# Designing a nanobody against a (2Fe-2S) ferredoxin domain

The starting design is a 120-residue nanobody (VHH) that finds no convincing position on its target, a (2Fe-2S) ferredoxin domain-containing protein from Oscillatoriales. All structures and binding changes described here are computational predictions, not experimental observations.

Target: MTSDSEHQILICQNRTCRQQGSAQVLANGLANFKALSISDWTIRGTGCLGHCGSGPMILILPEEICCDRVQPEDISSLIQLVLLAKNKL

Starting nanobody: QVQLQESGGGSVQAGGSLRLSCVASGSVSGIEMTDWYRQAPGKQRELVAGILKSGILMYGDFVKGRFTISRDNAKNTVYLQMDSLKPEDTAVYYCAAIARTESGELVQYWGHGTQVTVSS

Modelled complex:
């Protein structure tokens, strides 16, 4: 299984990002993936991504795209747009 | 339909700056995301920066604070300010947009690209 080296959305769960709401961002992201039944992508929590002061932060792999200040209500549209941009859609 | 026209490319010495513009026309009210990609010869296309309708900004990790994406809705224009340019930033830069159609479908549109060349 190579899911860690494939398409991933990593959501920072470091203390600073969690204080800014990243736990709810992760929860909403996981719920959206279940609803969309997408198997080629993973969403998971991760440690510090280096920009925790501008959190909640996410990193999209393998492209290494950083998104700052992602709120829980934003994650659904972000996921859909990222999937389309990756030609998955 | 959405049409995208890039401008602002050119040649600059390392450490210099350029500002790219992407003007959208056509059915622009449906745009959900506008972004910049780049592709150097023999390399895969990579995202440089993006701006969602909601205002969320996206940057490729290689940007490291050197580039800034912004938007002027009155002009239907998205800008990429590129500072502290390095020779490895040399590439064709493409504007792209994802727009929602009247039927609710998301469609991606591409510009034709503008060359950026950074010499040492």
């Amino acid at each position: 299984m190579t899911s860690d080296s494939e398409h991933q959305i990593l959501i920072c769960q470091n203390r600073t990002c969690r204080q800014q709401g990243s736990a709810q961002v992760l929860a909403n992201g996981l719920a959206n993936f279940k609803a969309l039944s997408i198997s080629d992508w993973t969403i998971r929590g991760t440690g510090c991504l280096g920009h925790c002061g501008s959190g909640p932060m996410i990193l999209i792999l393998p492209e290494e795209i950083c998104c700052d200040r992602v709120q829980p209500e934003d994650i659904s549209s972000l996921i859909q747009l990222v999937l389309l941009a990756k030609n998955k859609l | 339909q959405v049409q995208l026209q890039e401008s602002g490319g050119g040649s600059v010495q390392a450490g210099g700056s350029l500002r790219l513009s992407c003007v959208a026309s056509g059915s622009v009210s449906g745009i959900e995301m506008t972004d910049w990609y780049r592709q150097a010869p023999g390399k895969q296309r990579e995202l440089v920066a993006g701006i969602l309708k909601s205002g969320i900004l996206m940057y490729g990790d290689f940007v490291k604070g050197r580039f800034t994406i912004s938007r002027d809705n009155a002009k239907n224009t998205v800008y990429l300010q590129m500072d502290s340019l390095k020779p490895e930033d040399t590439a064709v830069y493409y504007c792209a947009a994802i727009a929602r159609t009247e039927s609710g479908e998301l469609v991606q549109y591409w510009g034709h690209g503008t060359q950026v060349t950074v010499s040492s």

Residues are numbered sequentially along each chain, without an antibody numbering scheme. Mutations are always in the nanobody, and each variant is built from and compared with the reference, the best design up to that point.

## p.Leu57Asn

In CDR2, p.Leu57Asn is predicted to be tolerated. Exchanging a hydrophobic side chain for an amide leaves the placement uncertain, and the starting design remains the reference.

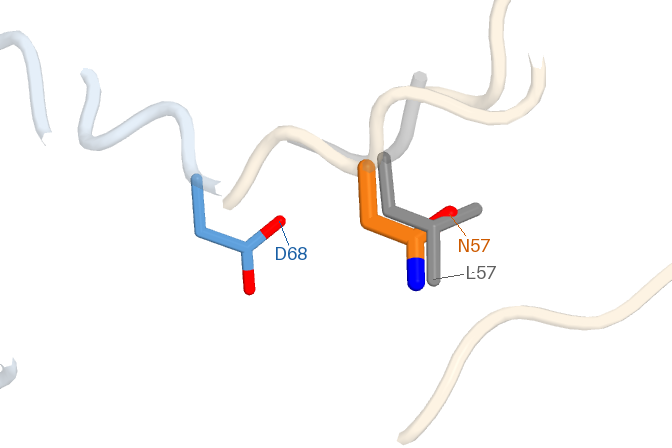
Mutation p.Leu57Asn near target Asp68, with the old side chain gray, the new one orange and target residues blue. Here and below, any dashes link polar atoms that lie close in one sampled model; the text counts only contacts that most of the models share.

## p.Ile56Val and p.Met58Leu

These two CDR2 mutations are predicted to be tolerated. Val56 lies against target Val70 and Asp74, and Leu58 against target Ile65, Cys67 and Leu78. The contacts bring no clear gain, so neither mutation is kept.

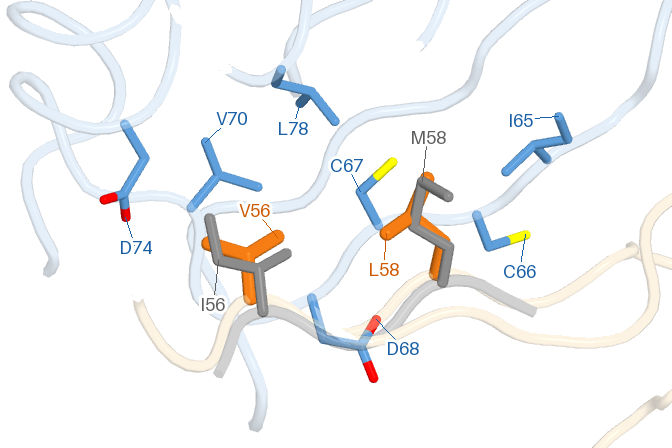
Mutations p.Ile56Val and p.Met58Leu with target Ile65 to Asp68, Val70, Asp74 and Leu78.

## p.Tyr59Trp

Also in CDR2, p.Tyr59Trp is predicted to be strongly advantageous. The nanobody now has a defined position: Trp59 rests against target Cys66 and Asp68 and forms a backbone-to-backbone hydrogen bond with Cys66. Tyrosine has the same backbone, so the gain probably comes from the broader indole ring steadying this pairing with a target strand. This variant becomes the reference.

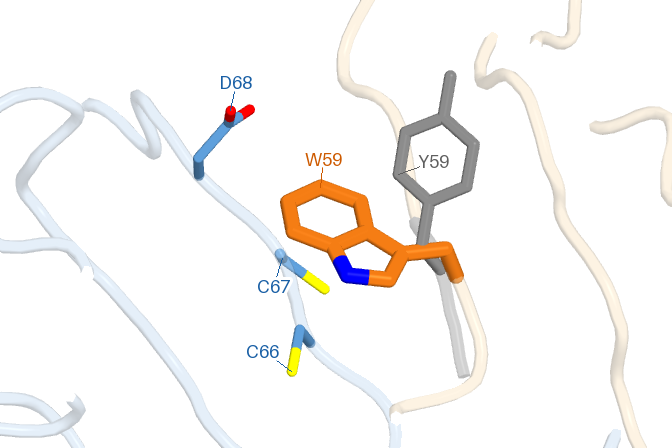
Mutation p.Tyr59Trp with target Cys66, Cys67 and Asp68.

## p.Leu57Pro

The mutation p.Leu57Pro is predicted to be severely damaging. Leu57 only grazes target Cys66 to Asp68, yet with proline the placement becomes unreliable. Proline restricts the backbone and lacks an amide hydrogen, which may prevent CDR2 from lying along the strand.

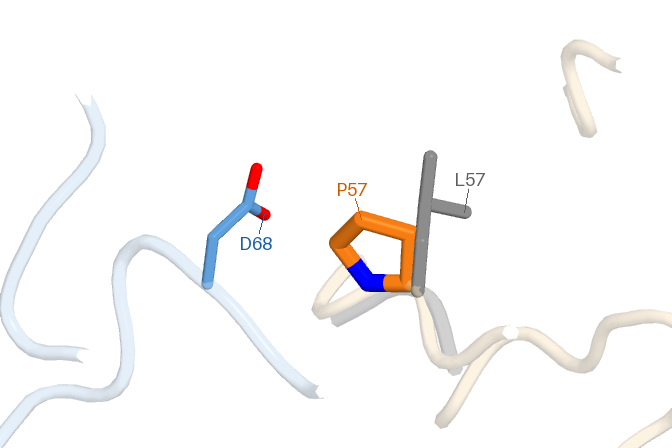
Mutation p.Leu57Pro near target Asp68.

## p.Leu57Trp and p.Trp59Leu

Together, p.Leu57Trp and p.Trp59Leu are predicted to be very damaging, and no dependable complex emerges. Losing the indole against target Cys66 and Asp68 is a plausible cause, although added bulk at position 57 could contribute.

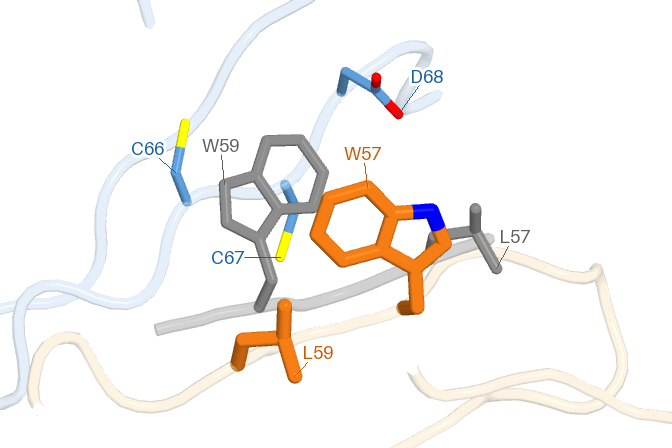
Mutations p.Leu57Trp and p.Trp59Leu with target Cys66, Cys67 and Asp68.

## p.Glu32Ser

In CDR1, p.Glu32Ser is predicted to be highly damaging. Glu32 leans on target Leu81, whereas the serine variant has no settled orientation. Serine may be too short to supply that contact, though one contact hardly explains so large an effect.

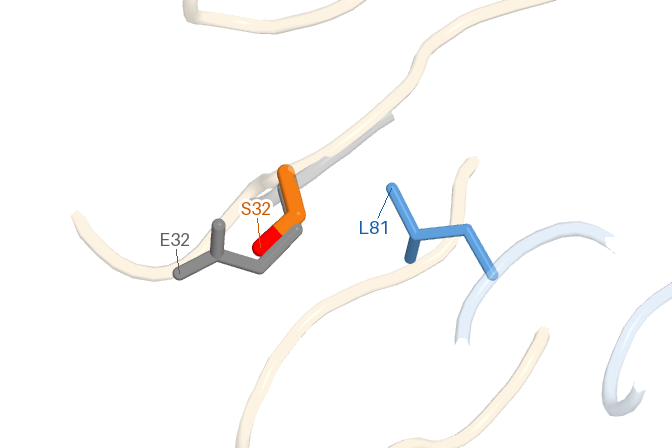
Mutation p.Glu32Ser beside target Leu81.

## p.Leu57Ala and p.Arg100Leu

Combining p.Leu57Ala with the CDR3 mutation p.Arg100Leu is predicted to be damaging. Alanine skims target Cys66 to Asp68 much as leucine does, while position 100 loses its faint contact with target Gln80. These small differences do not reveal which mutation is responsible.

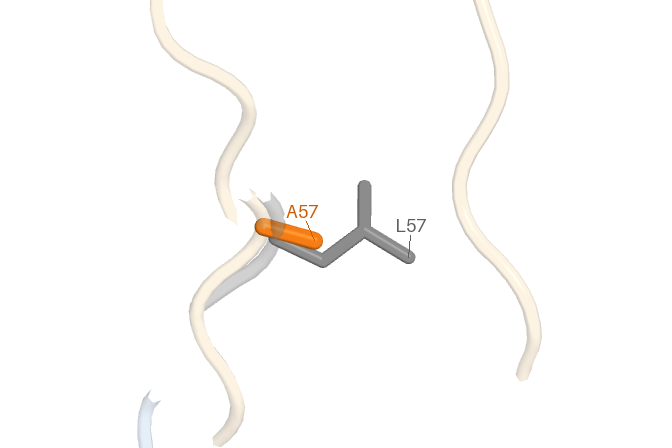
Mutation p.Leu57Ala, with no target residue near enough to be drawn.

## p.Trp59Tyr and p.Ser103Tyr

The pair p.Trp59Tyr and p.Ser103Tyr is predicted to be severely damaging. The placement is again uncertain. Ser103 in CDR3 has no lasting target contact, so suspicion falls on undoing the tryptophan at target Cys66, although the second mutation cannot be excluded.

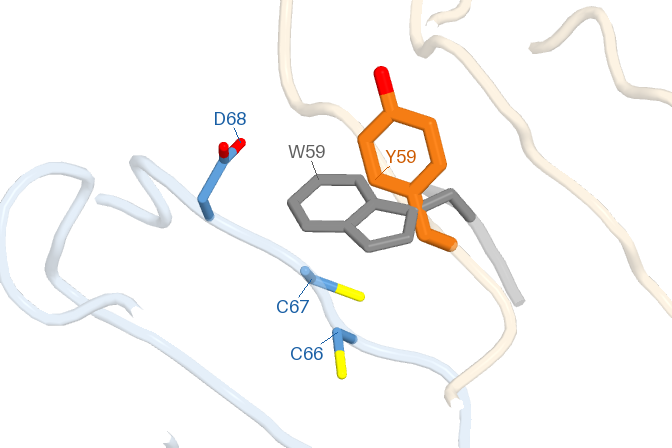
Mutation p.Trp59Tyr with target Cys66, Cys67 and Asp68.

## p.Glu32Leu and p.Gln108Tyr

Introducing p.Glu32Leu with p.Gln108Tyr is predicted to be strongly damaging. In the reference, Glu32 meets target Leu81, and Gln108 in CDR3 brushes target Leu84 and Ala85. Greater hydrophobicity might seem to suit this helix, but the variant fails to settle on it, and neither mutation can be blamed alone.

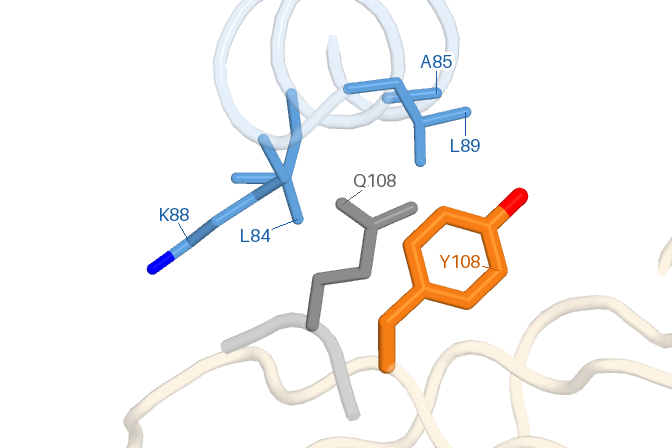
Mutation p.Gln108Tyr with target Leu84, Ala85, Lys88 and Leu89.

## p.Leu57Pro and p.Arg100Lys

Paired with p.Arg100Lys, p.Leu57Pro is predicted to be very damaging. The light contacts with target Cys66 to Asp68 and Gln80 give way to an undefined placement. Proline alone does the same, so little is learned about lysine.

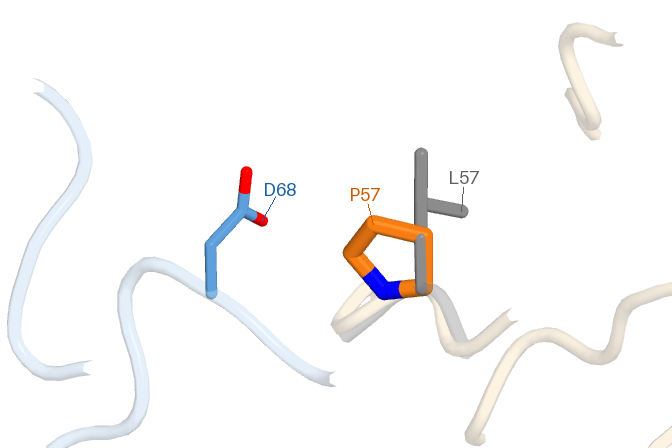
Mutation p.Leu57Pro beside target Asp68.

## p.Ile56Asn

Back in CDR2, p.Ile56Asn is predicted to be advantageous. Isoleucine sits against the charged target Asp74, whereas asparagine hydrogen-bonds to the backbone of target Asp68 and Arg69. The Leu57 backbone also gains a bond to Asp68, and Trp59 reaches target His51.

Satisfying these polar groups apparently outweighs the loss of contacts between Leu52 and target Leu78 and between Ile98 and target Ala85. The variant becomes the reference.

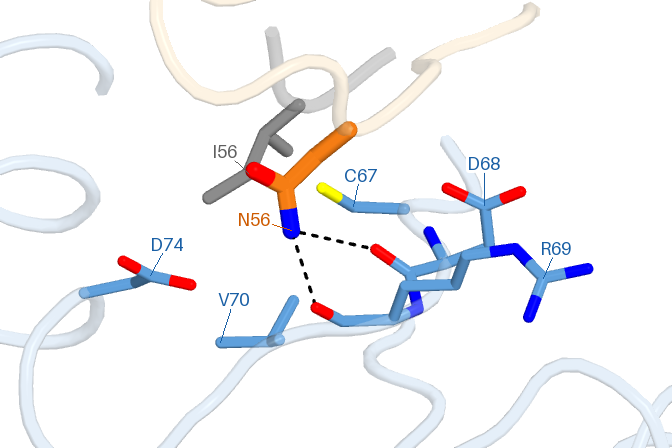
Mutation p.Ile56Asn with target Cys67 to Val70 and Asp74.

## p.Ile98Pro and p.Gln108Phe

The CDR3 pair p.Ile98Pro and p.Gln108Phe is predicted to be advantageous. Where glutamine only brushes target Leu84, Phe108 covers Leu84, Ala85 and Lys88, a helical surface whose nonpolar atoms should suit an aromatic ring. Pro98 retains target Leu81 but gives up Leu84, which the nanobody's Leu106 now touches.

Glu32 and Leu52 lose contact with Leu81, and Asn56 trades its bond to target Arg69 for simple packing. Both mutations enter the reference, their separate contributions unresolved by this comparison.

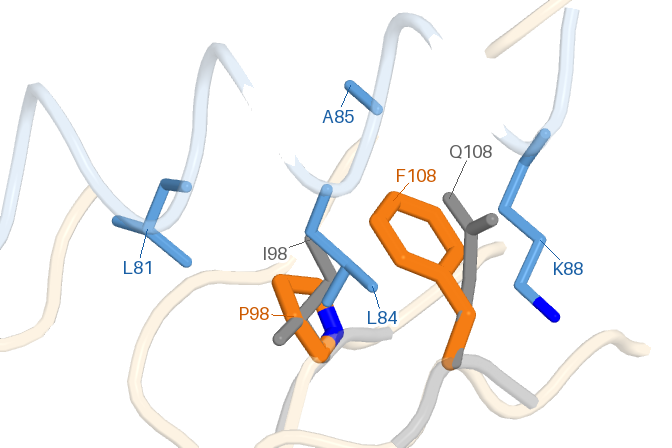
Mutations p.Ile98Pro and p.Gln108Phe with target Leu81, Leu84, Ala85 and Lys88.

## p.Arg100His

The mutation p.Arg100His is predicted to be tolerated. Arginine's hydrogen bond to target Gln80 disappears, while the nanobody's Lys64 meets target His51. The bond appears dispensable, but with no gain the reference keeps arginine.

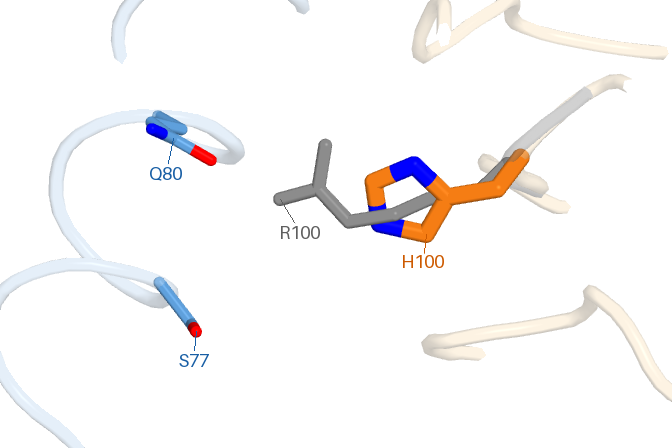
Mutation p.Arg100His with target Ser77 and Gln80.

## p.Pro98Phe

At position 98, p.Pro98Phe is predicted to be damaging. The ring adds target Gln80 and Leu84 to the Leu81 contact, and Trp110 reaches target Leu89. However, Arg100 loses its bond to Gln80 and Leu106 leaves Leu84, suggesting that phenylalanine crowds its CDR3 neighbors.

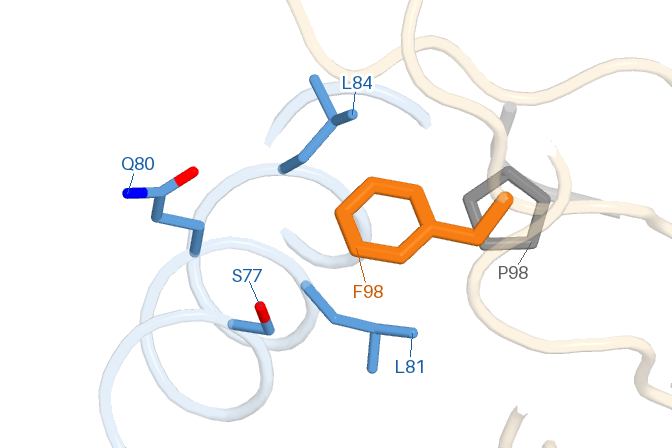
Mutation p.Pro98Phe with target Ser77, Gln80, Leu81 and Leu84.

## p.Asn56Gln

Lengthening the amide with p.Asn56Gln is predicted to be damaging. Glutamine touches target Asp68 and Arg69 and bonds to Asp74 and the Arg69 backbone, but lacks asparagine's bond to the Asp68 backbone. Trp110 also gains target Leu89. The extra contacts do not explain the decline; the shorter, less flexible amide may simply fit better.

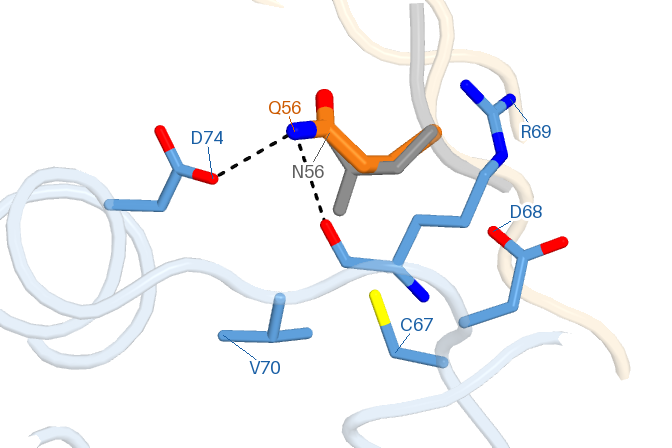
Mutation p.Asn56Gln with target Cys67 to Val70 and Asp74.

## p.Met33Lys and p.Leu57Phe

Made together, p.Met33Lys in CDR1 and p.Leu57Phe in CDR2 are predicted to be advantageous. Lys33 preserves methionine's contact with target Leu81, presumably through its hydrocarbon stem. Phe57 keeps the backbone hydrogen bonds to target Asp68 and also lies against that residue.

Asn56 now nestles against Asp68 too, and Glu32 regains Leu81. Closer packing at both sites may explain the gain, which belongs to the pair. Both are carried into the reference.

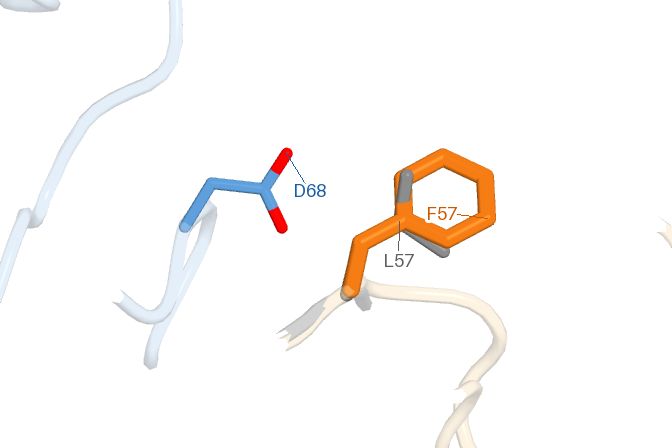
Mutation p.Leu57Phe beside target Asp68.

## p.Pro98Ile

The reversion p.Pro98Ile is predicted to be tolerated. Isoleucine touches target Leu84 as well as Leu81, while Leu106 and Phe108 lose Leu84. Proline stays, but seems inessential, which points to Phe108 as the likelier source of their earlier joint gain.

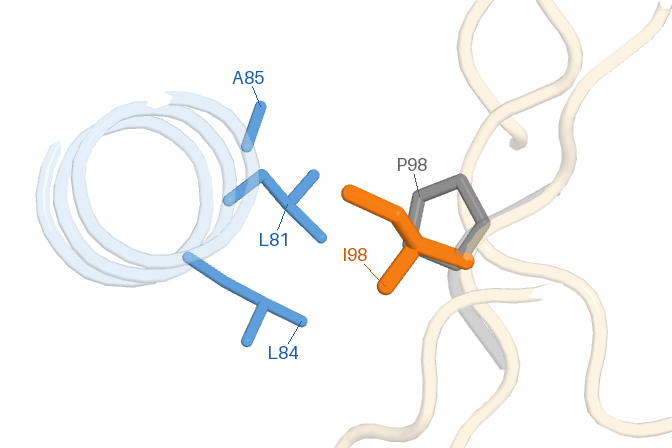
Mutation p.Pro98Ile with target Leu81, Leu84 and Ala85.

## p.Val107Ile and p.Phe108Ala

In CDR3, p.Val107Ile with p.Phe108Ala is predicted to be severely damaging. Ala108 keeps target Leu84 but loses Ala85 and Lys88, and position 107 moves its glancing contact from Leu84 to Leu89.

The nanobody shifts: Glu32 and Lys33 leave target Leu81, Asp35 moves against it, and Tyr37 abandons Leu89 to touch Leu84 and bond to the Leu81 backbone. Removing the ring is the likelier cause, although it is not tested alone.

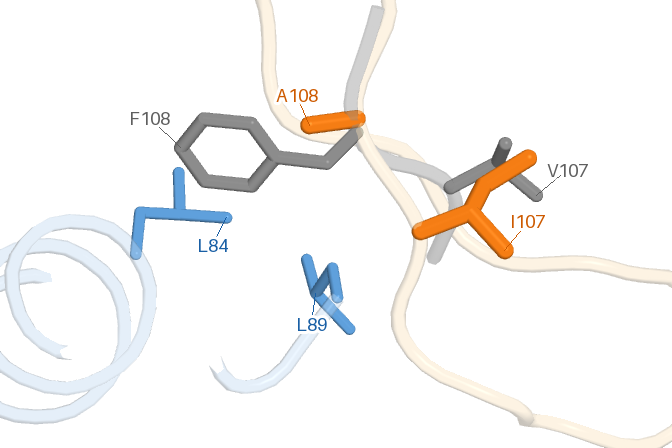
Mutations p.Val107Ile and p.Phe108Ala with target Leu84 and Leu89, the old nanobody superimposed on the new position.

## p.Asn56Val and p.Trp59Tyr

Combining p.Asn56Val and p.Trp59Tyr is predicted to be highly damaging. Valine cannot form the amide's bond to target Asp68 and rests on Asp74 instead. Tyr59 keeps the backbone bond to target Cys66 but loses tryptophan's packing against His51, Met57, Cys66 and Asp68.

Phe57 loses its packing and one bond to Asp68. New contacts from Leu52 to target Leu78 and Ser54 to Asp74 evidently do not compensate. Both mutations may contribute, since each removes a residue that helped when introduced alone.

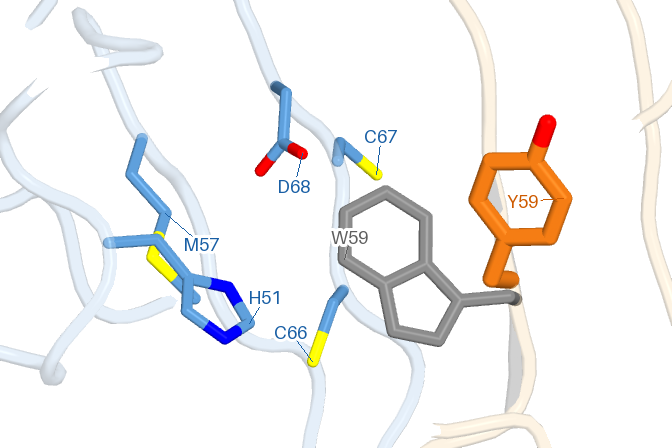
Mutation p.Trp59Tyr with target His51, Met57 and Cys66 to Asp68.

## The resulting design

The best design carries p.Met33Lys, p.Ile56Asn, p.Leu57Phe, p.Tyr59Trp, p.Ile98Pro and p.Gln108Phe. It has a confidently modelled interface and is predicted to bind far better than the start.

Final nanobody: QVQLQESGGGSVQAGGSLRLSCVASGSVSGIEKTDWYRQAPGKQRELVAGILKSGNFMWGDFVKGRFTISRDNAKNTVYLQMDSLKPEDTAVYYCAAPARTESGELVFYWGHGTQVTVSS

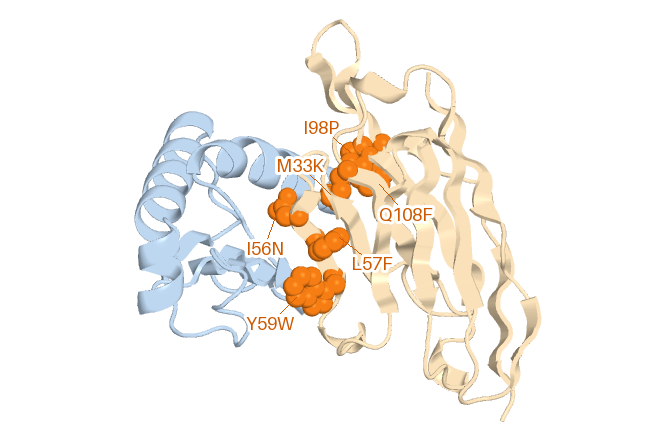
The final complex, with the target pale blue, the nanobody pale orange and the side chains that differ from the start as orange spheres.

## What this target wants from a binder

The predictions favor a binder that grips two surfaces. Along target Glu64 to Arg69, the nanobody pairs backbones through Phe57, Trp59 and Asp61, although Asp61 brings a like charge near Glu64. The clearest preferences are tryptophan at 59, covering target His51, Met57, Cys66 and Asp68, and the short amide of asparagine at 56, bonding to the Asp68 backbone. Position 57 accommodates phenylalanine, while Met58 and Leu47 supply hydrophobic contact with target Ile65.

On the second surface, target Gln80 to Leu89, the predictions favor mostly nonpolar contact. Phe108 spans Leu84, Ala85 and Lys88, supported by Leu106. Glu32, Lys33 and proline or isoleucine at 98 meet Leu81, and framework Tyr37, Arg45 and Trp110 surround Leu89.

The predictions argue against proline at 57, serine at 32, phenylalanine at 98, and glutamine or a hydrophobic residue at 56. Variants that shrink Trp59 or Phe108, always alongside another mutation, also fare much worse. Additional contacts are not enough by themselves: a favored side chain also fits without displacing its neighbors.